Student: This site on a bacterial cyclic nucleotide-binding domain-containing protein mixes greasy side chains with arginines and acidic residues. How does a nanobody cover the hydrophobic patches while satisfying the charges beside them?

The target is: MASTKAQLNSLKNVPLFSACSKRDLERVAKATDEITMTAGSIVIDQGDMGREAFIILKGEVTIKRNNRQIATLSDGDVVGELSLLDHGPRTASVTCATDCTLLVIDHRRFINVLDEVPSIAHKLMGSLAARIRIMDRTYTG

The starting nanobody is: QLQLVESGGGLVQAGGSMRLSCAASRNIEGYYVGWHRQAPGKQRELVAKIYRDDTDYADSVKGRFTISRDNTKNTVYLQMNSLKVEDTAVYYCAAANEFSSGVYWGQGTQVTVSS

Modelled complex:
């Protein structure tokens, strides 16, 4: 399916892509596939070796780790992108709480986007640095 | 999309107190939330953070600032006591989760401490 205005607007609102030009966003959109999943569907299963990330276009998902719900994400949020970077197993399960419309991007397509649009890689590194400072128990400065 | 709105800033005399609020547009119970500040000409710095019941603080504010949250209101607070002129800055709320690389930021609220 060709990129839609709604897909491009959703991608612009993802923090990693917020500074992308329209042309850059079109490259990202071309690397994704749109899917729909019904409420109750498992998007990501904890422990699996994940090679895809999902951008939530519409709907709500719940995040569970070791059978405990730890977060709820919705329109504009991304899940699973860190597995694309470190090739690690999924650290949590993601389940559709409602019917969901998602964009899916696999590891190879994601890496190709980073190679073609290095500005995304620079934004990613800045965002990861900020995230480390917030999340690291021993790091406060 | 998650939105964060800071409020409660303004002008206060040194030695005074002020409470900042960070209101989230939806449930942030599973998010790491931090208060950052940026003084004129300086880099933005994290001053306090909270995850569930765990809190931590920059050395420059320990004992004076307290971060807390009220999950029923989707709000995180920063209580600032014994304010110093050096605390003058724009204060930003930020939220992150461990499942994506992104960080959500608020627009900021100005805190000015006069001598």
């Amino acid at each position: 399916m060709a990129s839609t205005k709604a897909q491009l607007n959703s991608l612009k609102n993802v923090p990693l892509f917020s500074a992308c030009s329209k042309r850059d966003l079109e490259r990202v959109a071309k690397a994704t596939d749109e899917i729909t999943m019904t409420a109750g569907s498992i998007v990501i299963d904890q422990g699996d070796m994940g090679r895809e990330a999902f951008i939530i276009l519409k709907g709500e998902v719940t995040i569970k780790r070791n059978n405990r719900q730890i977060a709820t994400l919705s329109d504009g949020d991304v899940v699973g992108e860190l597995s694309l970077l470190d090739h690690g197993p999924r650290t949590a399960s993601v389940t559709c709480a409602t019917d969901c419309t998602l964009l899916v991007i696999d590891h190879r397509r994601f890496i190709n986007v980073l190679d073609e649009v290095p500005s995304i890689a620079h934004k990613l590194m800045g965002s990861l640095a900020a995230r480390i400072r917030i999340m690291d128990r021993t790091y406060t400065g | 999309q998650l939105q964060l709105v800071e409020s409660g800033g303004g002008l206060v005399q040194a030695g005074g107190s002020m409470r900042l609020s960070c209101a989230a547009s939806r449930n942030i119970e599973g998010y790491y939330v931090g208060w950052h500040r940026q003084a004129p000409g300086k880099q933005r710095e994290l001053v306090a953070k909270i995850y569930r019941d765990d809190t931590d603080y920059a050395d420059s504010v320990k004992g004076r600032f307290t971060i807390s949250r009220d999950n029923t209101k989707n709000t995180v607070y920063l209580q600032m006591n014994s304010l110093k002129v050096e605390d003058t800055a724009v204060y930003y709320c930020a939220a992150a989760n461990e499942f994506s690389s992104g960080v959500y930021w608020g627009q900021g609220t100005q805190v000015t401490v006069s001598s």

Tutor: Every structure and binding effect here is computed, reflecting how a predicted interface is rated, and none is measured. Numbering runs sequentially along each chain. At the start, the binder's CDR3 loop reaches target R65, E81 and R131, while binder Y32, H36 and K49 gather around target I134. Each mutant is built on, and compared with, the best design so far.

Student: Give me a call on E98R+V103E: keep, cut, or indifferent?

Tutor: Cut; predicted binding worsens greatly. Binder E98 originally forms a salt bridge with target R65, and binder V103 rests against target R131. The mutant has no reliable pose. Placing arginine beside arginine plausibly causes repulsion, but either substitution could contribute.

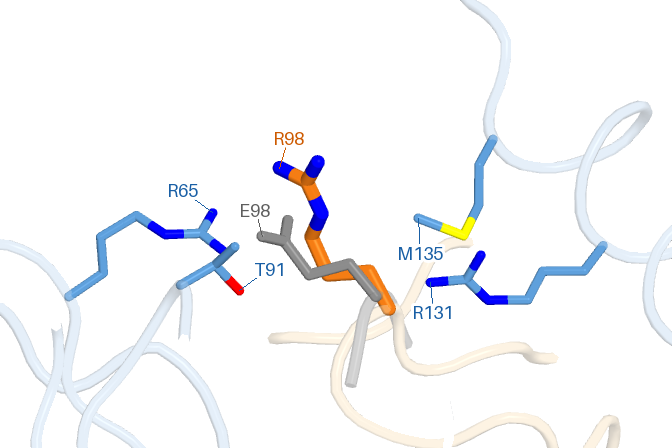
E98R overlaid on the earlier pose near target R65, T91, R131 and M135, with the old side chain gray, the new one orange and target residues blue. Only one of the repeated predictions is pictured each time, with dashes for its possible hydrogen bonds; some don't hold up in repeat predictions, and the text doesn't count them.

Student: Is binding gained or reduced with S100T?

Tutor: Reduced, in the prediction. Binder S100 touches target V78, and its backbone hydrogen-bonds to target R131. Threonine adds only a methyl group, but the mutant cannot be placed with confidence, so the cause is unclear.

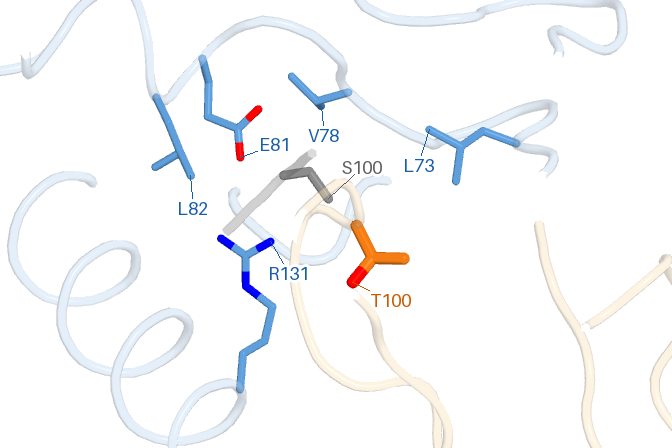
S100T among target L73, V78, E81, L82 and R131.

Student: Tell me what R52Y does to affinity for the target.

Tutor: It lowers predicted affinity sharply. R52, in CDR2, only grazes target I70, and the tyrosine mutant has no dependable pose. That faint original contact doesn't explain so large a loss.

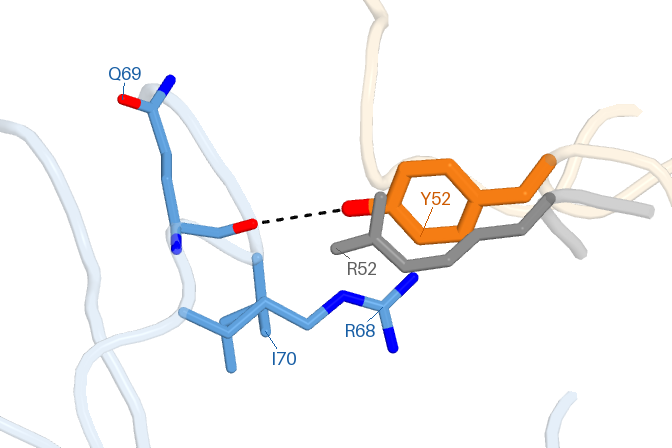
R52Y beside target R68, Q69 and I70.

Student: Keep, cut, or indifferent for G30D+S101K?

Tutor: Cut; modelled binding worsens. Binder G30 brushes target I70 and A71, while binder S101 hydrogen-bonds to target E81 and lies against L128. Lysine may be too long for the serine's niche, though the pose is uncertain and G30D could also matter.

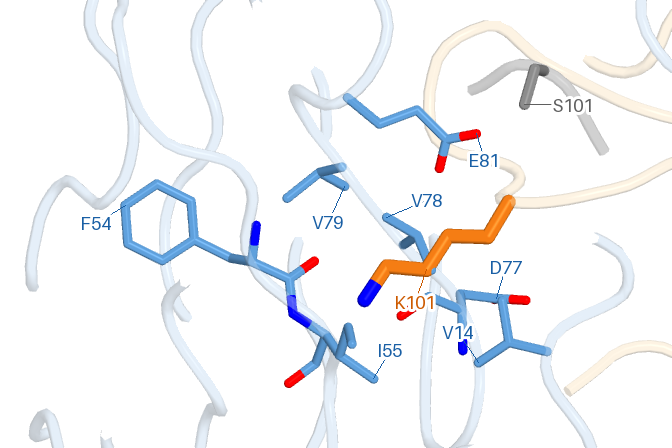
S101K overlaid on the earlier pose near target V14, D77, V78, V79 and E81.

Student: Does N97V+S100T gain or reduce binding?

Tutor: It gains predicted binding, and both substitutions carry forward. Both positions retain their backbone hydrogen bonds to target R131. V97 adds packing against target A71, and residue 100 shifts from target V78 to L73. Since S100T alone fares worse, I infer that the hydrophobic valine helps, either by itself or in partnership with threonine.

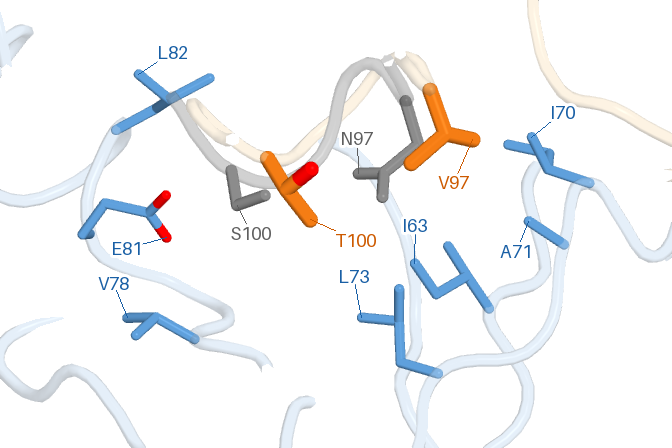
N97V+S100T with target I70, A71, L73 and V78.

Student: What does A96Y do to affinity?

Tutor: Expected affinity falls steeply. Binder A96 sits just within reach of target R131 and I134. The mutant has no trustworthy pose, but an aromatic ring may be too bulky so close to that helix.

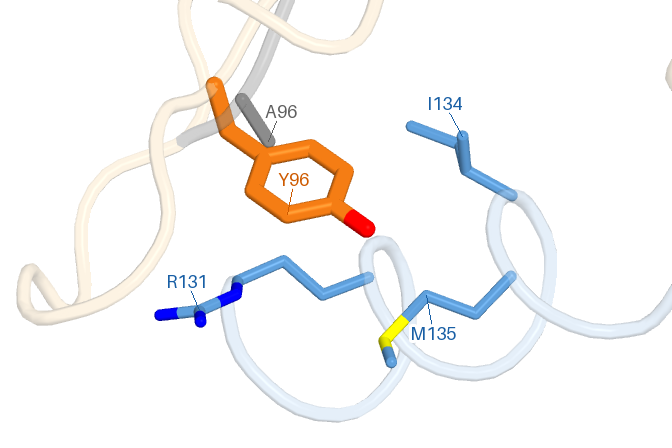
A96Y beside target R131, I134 and M135.

Student: Your call on D56N+E98K?

Tutor: Cut; computed binding is far worse, with no well-defined pose. Binder D56 hardly contacts target R137 and T138, whereas binder E98 pairs with target R65 and touches M135. Again a positive residue at 98 accompanies a large loss, suggesting repulsion, although neither mutant isolates it.

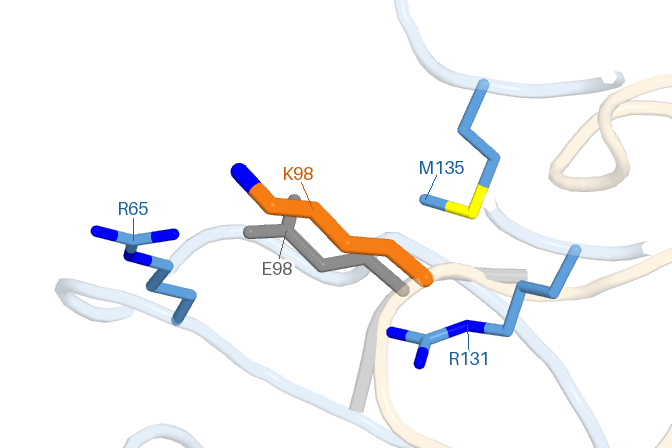
E98K near target R65, R131 and M135.

Student: Is binding gained or reduced with G102Q?

Tutor: Gained, by a large predicted margin, so Q102 joins the best design so far. The glycine merely skims target E81, while glutamine reaches over to pack against target P15. The backbone of binder S101 also gains a hydrogen bond to target S127, though binder R26 loses its salt bridge to target D77. The longer side chain may fill unused space and settle the loop.

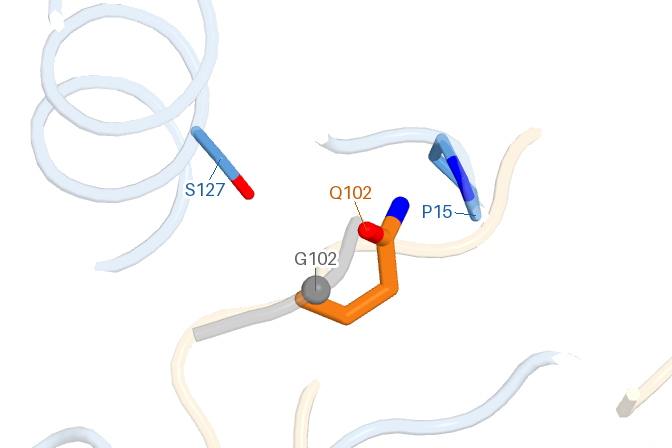
G102Q with target P15 and S127.

Student: Tell me how Y32R+A58F affects affinity.

Tutor: It lowers modelled affinity greatly. Binder Y32 lies against target M135, and arginine there touches both I134 and M135. Binder residue 58 trades target Y139 for G141, and binder K49 loses its packing on target I134. A charge may suit this hydrophobic patch poorly, but the two effects can't be separated.

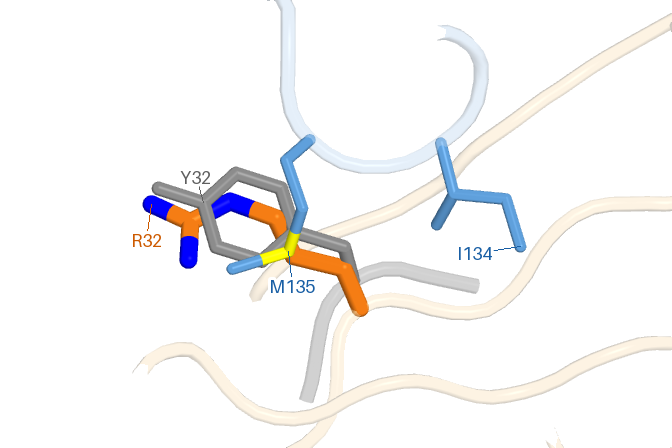
Y32R beside target I134 and M135.

Student: Would you keep or cut R26L+S101F, or is it indifferent?

Tutor: Cut; binding is predicted to worsen. Binder R26 hydrogen-bonds to target S74 and the backbone of T72, which leucine's side chain cannot do. F101 reaches target L16 and L124 but gives up serine's side-chain hydrogen bond to target E81. The extra hydrophobic contact apparently fails to repay the lost polar bonds.

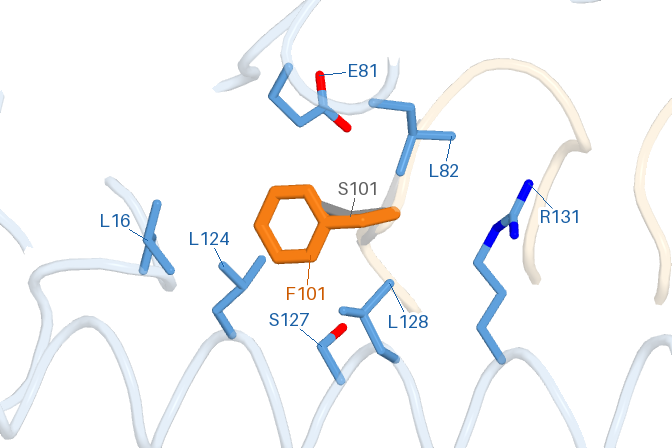
S101F among target L16, E81, L124, S127 and L128.

Student: Gained or reduced with T100Y+S101T?

Tutor: Predicted binding is much reduced. Binder T100 holds target R131 through its backbone; tyrosine keeps that bond and adds packing on target L73, D77, V78 and E81. T101 preserves serine's bonds. Elsewhere, however, binder L46, D56 and A58 lose interactions with target Y139. Perhaps accommodating the ring shifts the whole nanobody.

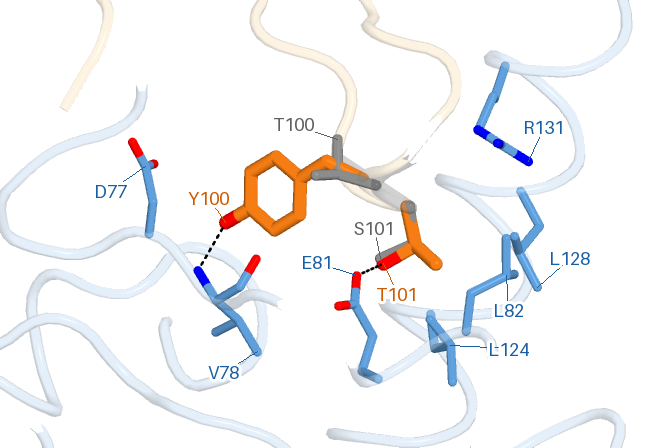
T100Y+S101T with target D77, V78, E81, L124 and R131.

Student: What happens to affinity with R52I+F99L?

Tutor: It stays about the same in the prediction, so neither is adopted. I52 removes a positive charge near target R68. L99 retains phenylalanine's packing on target I63 and A92, and adds a backbone hydrogen bond to target G80. An aromatic ring seems dispensable at 99, though opposing effects could be cancelling.

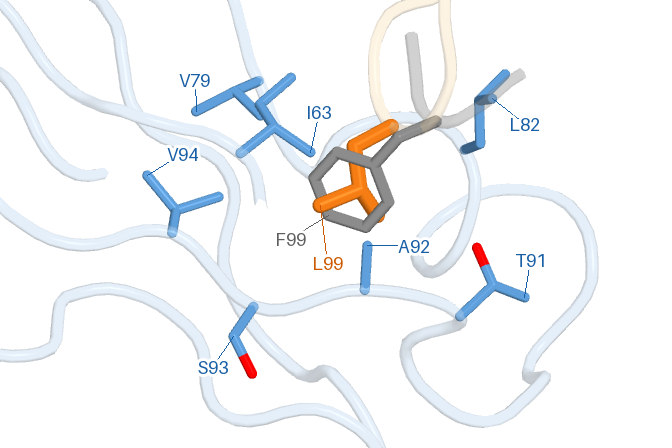
F99L among target I63, V79, A92 and V94.

Student: Give me a call on S101T alone.

Tutor: Indifferent; computed binding is essentially flat, and serine stays. Threonine keeps the hydroxyl bond to target E81 and the backbone bonds to target E81 and S127. It adds contact with target L124, possibly offset by binder L46 and D56 losing their hold on target Y139.

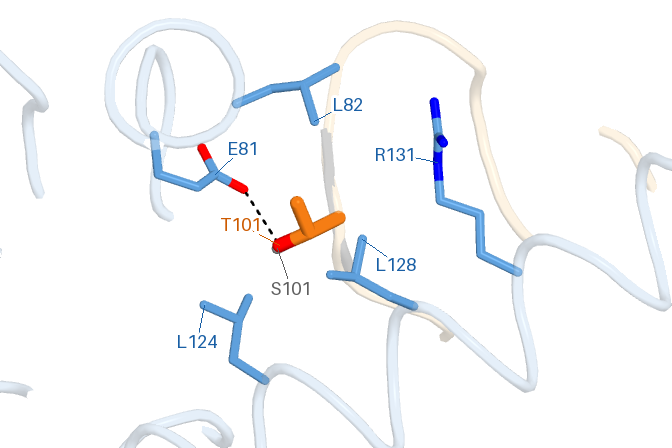
S101T with target E81, L82, L124 and L128.

Student: Is binding gained or reduced with Y32V?

Tutor: Reduced, and the predicted loss is large. Tyrosine rests on target M135, while the shorter valine contacts I134 instead. Backbone hydrogen bonds from binder L46 to target Y139 and binder V103 to target S127 also disappear. Hydrophobicity alone seems insufficient here; the ring's reach and shape probably matter.

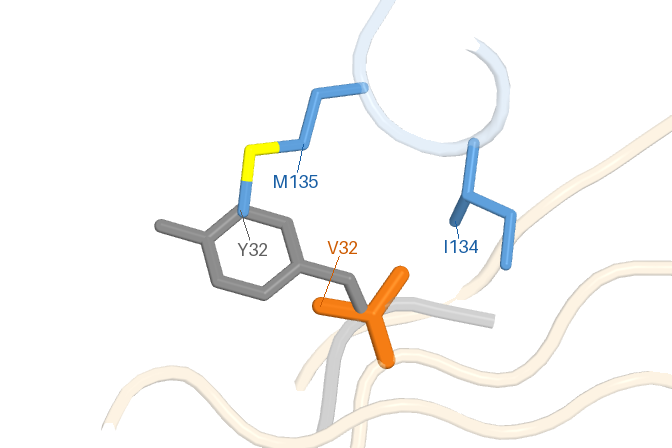
Y32V beside target I134 and M135.

Student: Tell me what A96V+V103D does to affinity.

Tutor: It lowers expected affinity. V96 packs against target R131, I134 and M135, where alanine makes little contact. D103 gains a salt bridge to target K123 but loses valine's packing on R131. Binder Q1 also loses hydrogen bonds to target N13 and S74. The new contacts look attractive, so they don't readily explain the result.

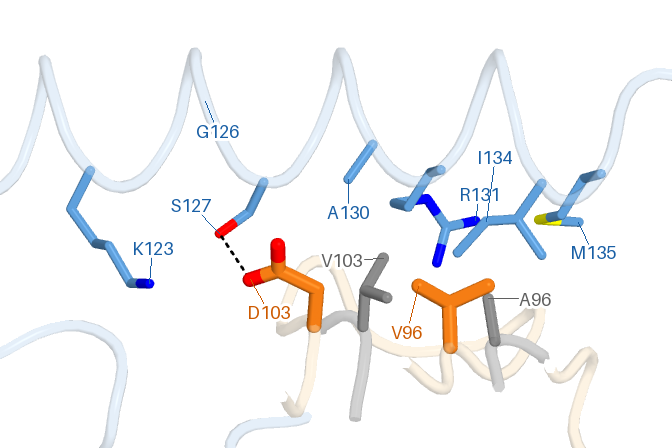
A96V+V103D along target K123, S127, A130, R131, I134 and M135.

Student: Keep, cut, or indifferent for G30F+K49W?

Tutor: Cut; modelled binding worsens severely. F30 spreads over target Q69, I70 and A71, where glycine scarcely reaches. But binder K49 donates hydrogen bonds to the target backbone at R133 and D136, and tryptophan only leans on target R137. Lysine's charged tip suits exposed carbonyls at a helix end, so its loss is a plausible cause, though G30F may contribute.

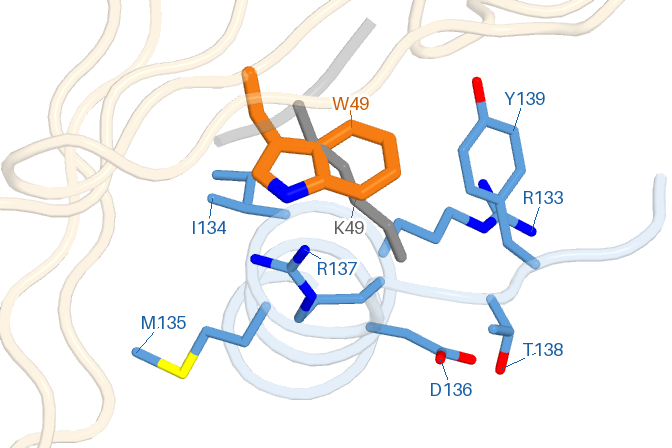
K49W near target R133, I134, D136, R137 and Y139.

Student: Does F99D+S101T gain or reduce binding?

Tutor: It gains predicted binding, and both substitutions are kept. Like phenylalanine, D99 touches target I63 and A92, but it adds a salt bridge to target R65 and a hydrogen bond to T91. T101 maintains the bonds to target E81 and reaches L124. Because S101T alone is neutral, aspartate probably supplies the improvement by satisfying the polar groups around this patch.

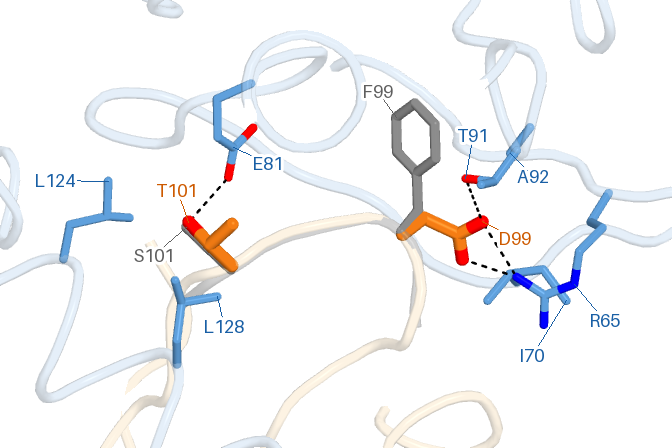
F99D+S101T with target R65, E81, T91, A92 and L124.

Student: What does T100Y+T101F do to affinity?

Tutor: Computed affinity drops sharply. Y100 adds hydrogen bonds to target D77 and the V78 backbone. F101 reaches target L16 but sacrifices threonine's hydroxyl bond to target E81, and binder D99 loses contact with target I63. Both rings also appear in earlier losing pairs, suggesting that this stretch of loop accommodates bulk poorly.

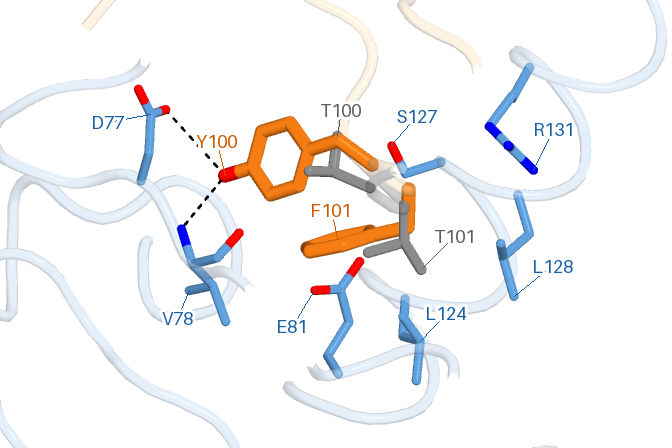
T100Y+T101F among target D77, V78, E81, L124 and L128.

Student: Which design comes out best overall?

Tutor: The one carrying N97V+F99D+S100T+S101T+G102Q, all in CDR3. Its predicted binding is far better than the start's, and its interface is modelled with confidence.

Its sequence is: QLQLVESGGGLVQAGGSMRLSCAASRNIEGYYVGWHRQAPGKQRELVAKIYRDDTDYADSVKGRFTISRDNTKNTVYLQMNSLKVEDTAVYYCAAAVEDTTQVYWGQGTQVTVSS

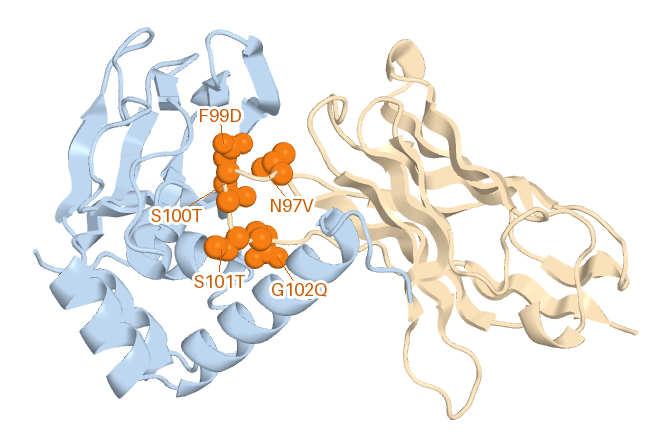
The whole final complex, with the target pale blue, the binder pale orange and side chains that differ from the start as orange spheres.

Student: So what does this target want from a binder?

Tutor: The predictions favor acidic residues at binder positions 98 and 99, facing target R65, and a CDR3 backbone that hydrogen-bonds to target E81, S127 and R131. They favor valine at 97 paired with threonine at 100, a small hydroxyl side chain at 101 for target E81, and glutamine at 102 against target P15. Outside that loop, they favor keeping binder Y32 on target I134 and M135, and binder K49 beside the target's backbone carbonyls.

They disfavor tyrosine at binder 52 or 96 and valine at 32. Judging from paired substitutions, positive charge at 98 and aromatic rings at 49, 100 or 101 are also best avoided. Extra contacts often accompany worse predicted binding here, so a side chain should match the local charge and space while leaving the rest of the interface seated.